# Fitting an antibody to a bacterial enzyme

The starting design is an antibody Fv that sits across a mostly helical patch of its target, bacterial 2-C-methyl-D-erythritol 2,4-cyclodiphosphate synthase. Every structure and outcome here comes from computational prediction, not measurement.

Target sequence: MDGGNSFKIRVGLGYDVHPFQEGRDLFLGGVKIPFQKGLKGHSDGDVLIHAIADALLGASALPDIGYFFPNDDKSMEGISSVVILKRVKDLLEEKGVNIINIDSIIIAEEPKILPFRDKIIKNLSSILEIPESSLNIKATTNEKLGFIGRGEGIAVFAVALVSFQ

Starting design: VH: EVQLQQSGAELVKPGASVKLSCTASGFNTLWYYIHWVKQRPEQGLEWIGRILMRWGASRYDPKFQGKATITADTSSNSAYLQVSSLTSEDTAVYYCARDSITLKAMDYWGQGTSVTVSS VL: DIQMTQTTSSLSASLGDRVTISCRASQDILKFANWYQQKPDGTVKLLIYYASNLFSGVPSRFSGSGSGTDYSLTISNLEQEDVATYFCQQVDLLPWTFGGGTKLEIK

Numbering is sequential along each chain. Binder residues are marked VH or VL, and unmarked residues belong to the target.

One target helix presents Lys86, Arg87, Asp90 and Glu94, which form salt bridges with VL Asp92, VH Asp99, VH Lys104 and the pair VH Arg50 and VH Arg59, respectively. Around these charges, VH Trp31 rests against Tyr67, Phe68 and Leu91, while VL Phe32 and VL Tyr50 cover Val82 and Val83.

## The charged helix

What happens when VH Tyr33 to Phe is combined with VH Lys104 to Arg? The mutant is far superior by the score and becomes the running best. In CDR-H1, VH Phe33 gives up the hydroxyl's hydrogen bond to Glu94 but packs against Asp90 as well as Arg87 and Glu94. In CDR-H3, VH Arg104 keeps the Asp90 salt bridge, and its positively charged neighbour is now Lys86 instead of Arg87. VH Arg50 also gains a bridge to Asp90. Arginine's broad charged group may suit that carboxylate, though neither change is tested alone.

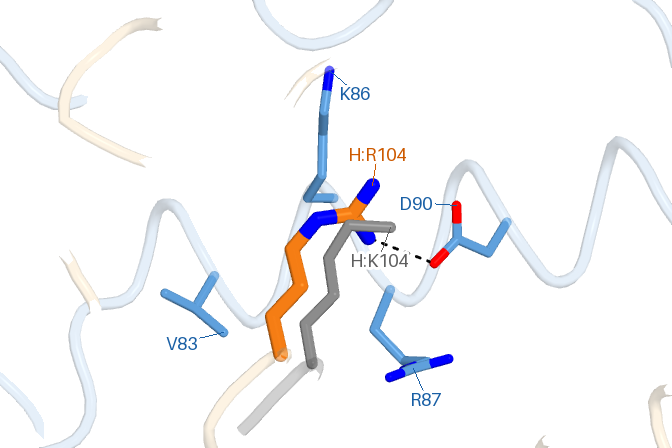
VH Lys104 to Arg beside target Lys86, Arg87 and Asp90, with the old side chain gray, the new one orange and target residues blue. These views use one predicted model apiece and draw its polar contacts as dashes; the description keeps to bonds found in a majority of the models.

How does VH Arg54 to Ile fare alongside VH Arg104 to Lys? By the score it is inferior, so neither change is kept. VH position 54 makes no lasting contact either way. The lysine still bridges to Asp90 but returns close to Arg87, and both VH Phe33 and VH Arg50 lose touch with Asp90. This suggests that arginine helps organize the charged cluster.

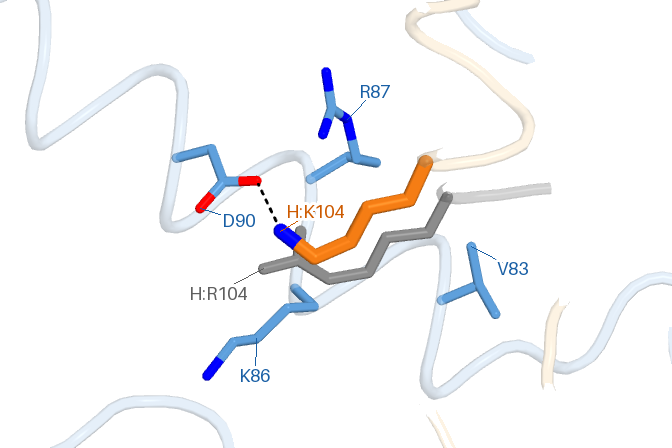
VH Arg104 to Lys, shown with target Val83, Lys86, Arg87 and Asp90.

What about VH Leu103 to Pro with VL Asp92 to Asn? This pair is superior by the score and carries forward. VH position 103 only grazes the target before and after. In CDR-L3, VL Asn92 replaces the salt bridge to Lys86 with a hydrogen bond and retains the backbone hydrogen bond, so a neutral partner seems sufficient there. Meanwhile VH Ile101 shifts from Phe68 to Phe69, perhaps because proline reshapes CDR-H3.

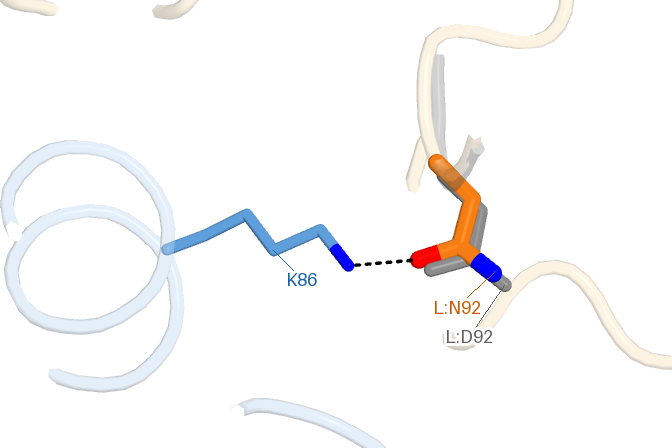
VL Asp92 to Asn next to target Lys86.

## The patch around Val82 and Val83

Where do VL Tyr50 to Ser and VL Leu93 to Phe leave the design? They leave it inferior by the score, and the running best stands. The tyrosine in CDR-L2 lies over Ser80, Val82 and Val83, whereas serine only brushes Val83. VL Phe93 packs against Glu129 as leucine does, making the lost ring the likelier cause.

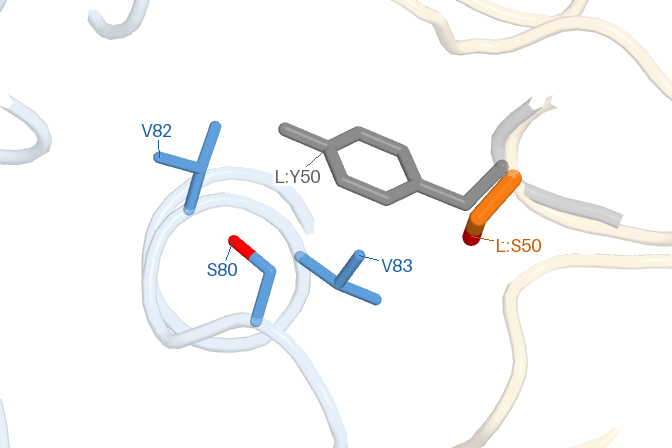
VL Tyr50 to Ser opposite target Ser80, Val82 and Val83.

And if the changes are VL Tyr50 to Gly and VL Asn92 to Gly? The result is far inferior by the score and is dropped. VL Gly50 has no stable contact, and VL Gly92 holds Lys86 only by the backbone hydrogen bond. Two side-chain interactions disappear together, and glycine may also loosen both loops.

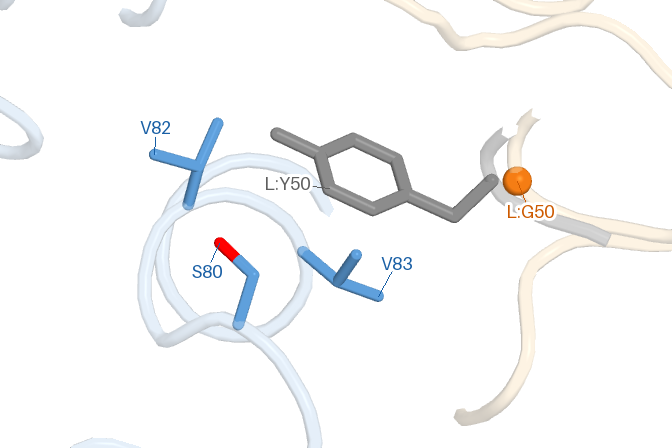
VL Tyr50 to Gly, with target Ser80, Val82 and Val83.

What follows from VL Tyr49 to Leu plus VL Tyr50 to Asp? Far inferior by the score, this mutant is set aside. It cannot be placed reliably on the target, so its contacts are unknown. In the running best, framework residue VL Tyr49 merely skims Ser75, while VL Tyr50 covers the valines. Putting a charge against those nonpolar side chains is plausibly costly.

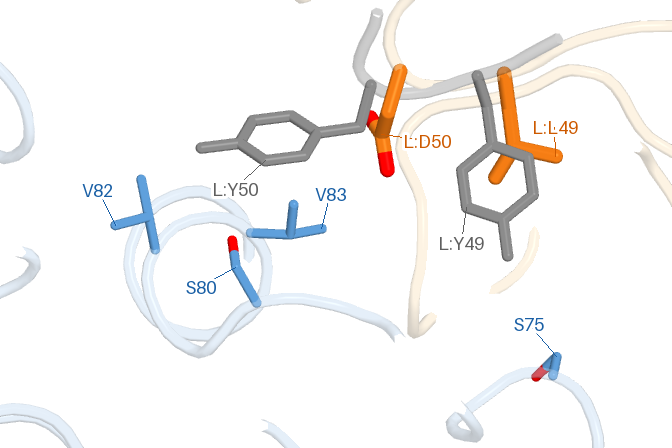
VL Tyr50 to Asp and VL Tyr49 to Leu, with target Ser75, Ser80, Val82 and Val83.

## Arg87 and its aromatic neighbours

How does VH Ile101 to Gln with VL Tyr50 to Trp compare? It is far inferior by the score and goes no further. The tryptophan preserves the tyrosine's packing partners. The glutamine, however, lies against Met76, abandoning isoleucine's packing with Phe69 and Arg87 and the backbone hydrogen bond to Arg87. VH Thr102 loses packing too, which points toward disruption of CDR-H3 without clearing the tryptophan.

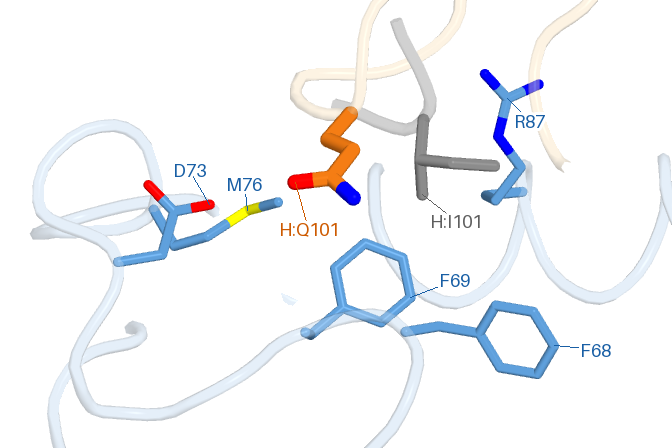
VH Ile101 to Gln among target Phe68, Phe69, Met76 and Arg87.

What comes of VH Trp31 to Leu together with VH Asp99 to Gln? The score marks the pair as far inferior, and it is discarded. No dependable binding arrangement emerges. Leucine cannot reproduce tryptophan's hydrogen bond to Tyr67 and offers less surface to Phe68 and Leu91, while glutamine cannot form the salt bridge to Arg87. Either loss could matter.

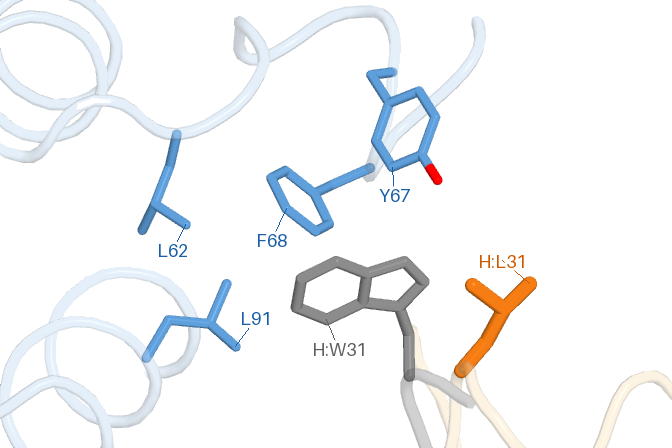
VH Trp31 to Leu, laid onto the earlier design's pose, with target Leu62, Tyr67, Phe68 and Leu91.

## The rim and CDR-H3

What is the effect of VH Thr29 to Asn, VH Leu52 to Ile, VH Ser58 to Thr and VL Val91 to Thr? Together they are superior by the score, and all four join the running best. VH position 29 still has no steady contact, and VH Ile52 in CDR-H2 keeps the packing against Glu94. VH Thr58 and VL Thr91 now just reach Glu94 and Lys86, respectively. Elsewhere, VH Ile101 regains Phe68 and VH Arg104 no longer has the charge of Lys86 close by. The benefit may be indirect, and no single change can claim it.

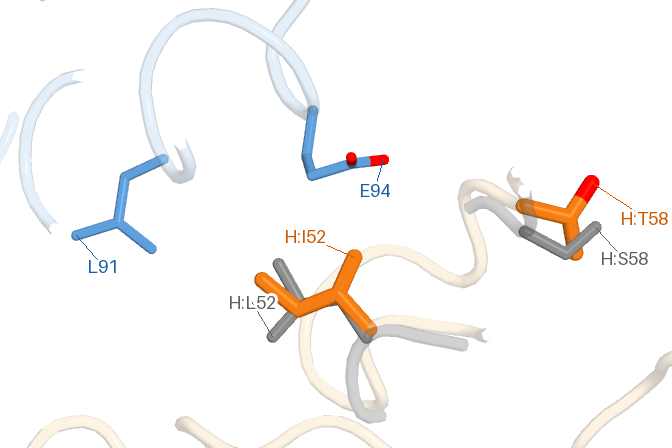
VH Leu52 to Ile and VH Ser58 to Thr near target Leu91 and Glu94.

How do VH Ser100 to Thr and VL Thr91 to Pro turn out? They prove inferior by the score and are not retained. VH Thr100 keeps the backbone hydrogen bond to Arg87, while VL Pro91 loses the light contact with Lys86. VH Thr102 also lets go of Phe69 and Ser75, and VL Tyr50 of Val82, suggesting that the loops settle differently.

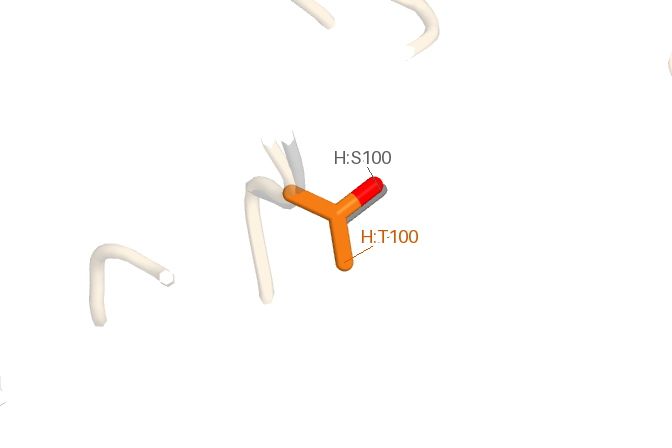
VH Ser100 to Thr, with no target residue near enough to draw.

What if VH Thr102 to Leu accompanies VL Leu30 to Thr? The running best stays, as this mutant is far inferior by the score. VH Leu102 adds packing with Met76 and Val83 but lacks the hydroxyl that bonds to Ser75. In CDR-L1, VL Thr30 loses leucine's contacts with Ser126 and Ile127. The backbone bond from VH Ser100 to Arg87 goes too, and the added packing apparently does not compensate.

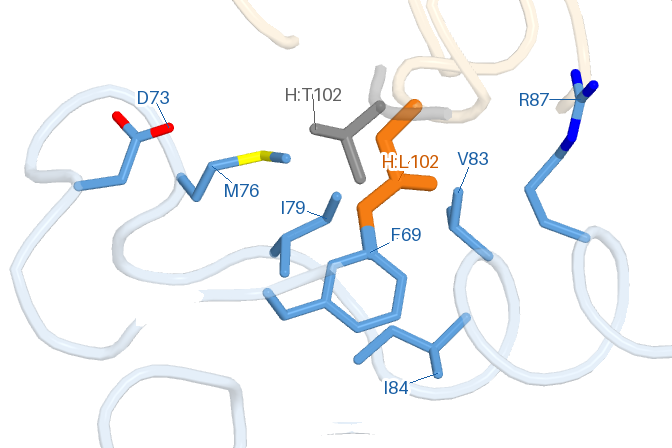
VH Thr102 to Leu amid target Phe69, Met76, Ile79 and Val83.

## Along the helix from Lys86 to Glu94

How does the design respond to VH Arg50 to Trp, VL Tyr49 to Pro, VL Asn92 to Arg and VL Leu93 to Phe? It becomes far inferior by the score, and none is adopted. With no trustworthy placement, explanations are tentative. The changes remove a salt bridge to Glu94, put a positive charge where Lys86 had a neutral partner, and introduce a framework proline.

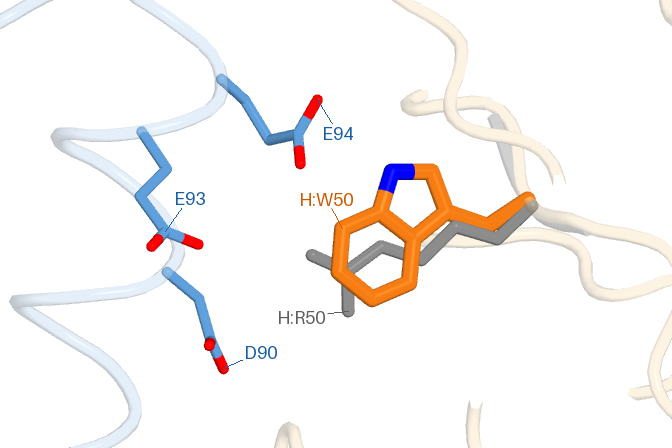
VH Arg50 to Trp, laid onto the earlier design's pose, with target Asp90, Glu93 and Glu94.

What do VH Ile101 to Val and VH Arg104 to Lys produce? A mutant far inferior by the score, which is left behind. The shorter valine keeps isoleucine's other contacts but misses Leu91, and lysine has the same partners as arginine. VH Thr102 loses its Ser75 bond, and VL Leu30 loses Ile127. These modest differences do not fully explain so large a drop.

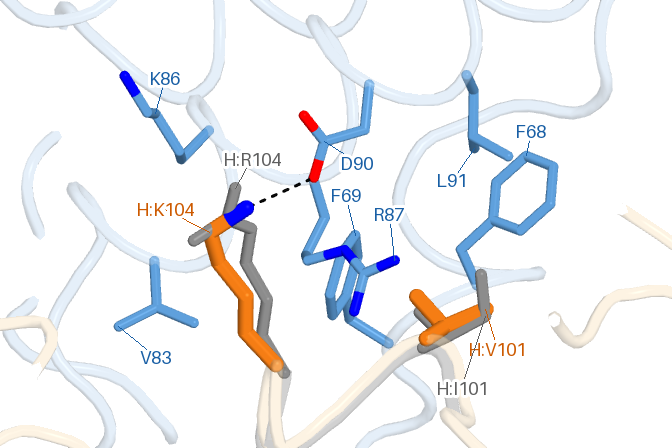
VH Arg104 to Lys and VH Ile101 to Val, with target Phe68, Phe69, Lys86, Arg87, Asp90 and Leu91.

Where does a mutant with VH Phe33 to Tyr, VH Arg59 to Trp, VH Arg104 to His and VL Tyr49 to Phe land? By the score it is inferior to the running best. VH Trp59 loses arginine's salt bridge to Glu94 and hydrogen bond to the Glu93 backbone, and VH His104 trades the Asp90 bridge for a hydrogen bond. VH Tyr33 packs as before, and VL Phe49 gains Met76. Lost charge pairing is a plausible cause, although VH Thr102 also releases Ser75 and Ile79.

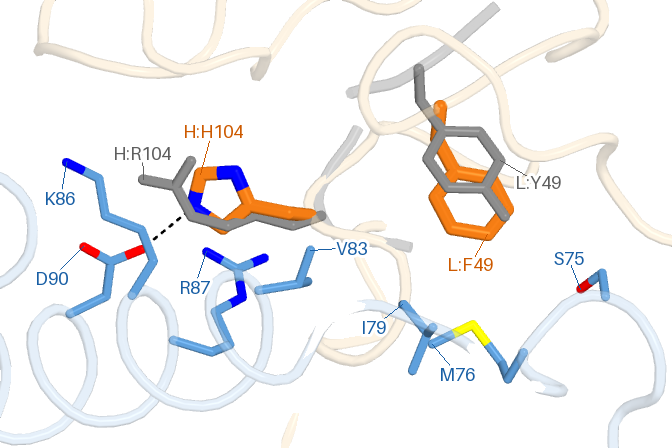
VH Arg104 to His and VL Tyr49 to Phe, with target Ser75, Met76, Lys86, Arg87 and Asp90.

## The whole interface

The overall best design is far superior to the start by the score, and its interface is predicted with confidence. In VH it carries Thr29 to Asn, Tyr33 to Phe, Leu52 to Ile, Ser58 to Thr, Leu103 to Pro and Lys104 to Arg. In VL it carries Val91 to Thr and Asp92 to Asn.

Final design: VH: EVQLQQSGAELVKPGASVKLSCTASGFNNLWYFIHWVKQRPEQGLEWIGRIIMRWGATRYDPKFQGKATITADTSSNSAYLQVSSLTSEDTAVYYCARDSITPRAMDYWGQGTSVTVSS VL: DIQMTQTTSSLSASLGDRVTISCRASQDILKFANWYQQKPDGTVKLLIYYASNLFSGVPSRFSGSGSGTDYSLTISNLEQEDVATYFCQQTNLLPWTFGGGTKLEIK

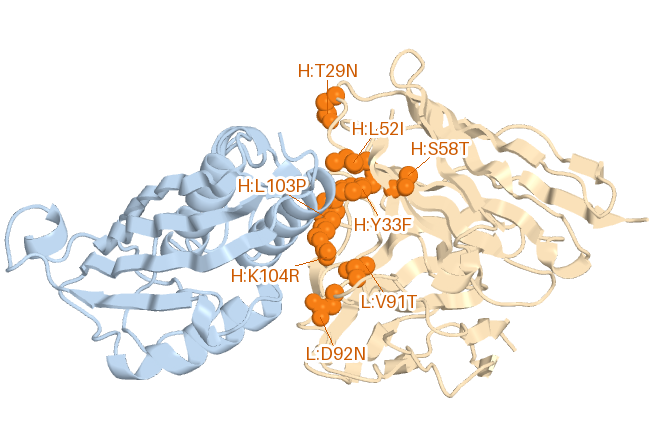
The final complex, with the target pale blue, the binder pale orange and side chains that differ from the start as orange spheres.

The predictions favor matching the charged helix with aspartate at VH 99 for Arg87, arginine at VH 104 for Asp90, and arginines at VH 50 and VH 59 for Glu94. A hydrogen-bonding side chain at VL 92 serves Lys86. Around these, they favor aromatic rings at VH 31, VH 33 and VL 50, isoleucine at VH 101, leucine at VL 30, and threonine at VH 102 to reach Ser75.

They disfavor small or charged residues over Val82 and Val83, a shorter or polar residue at VH 101, lysine or histidine at VH 104, and tryptophan in place of the arginines facing Glu94. Because every mutant combines changes, each preference for a single position remains an inference.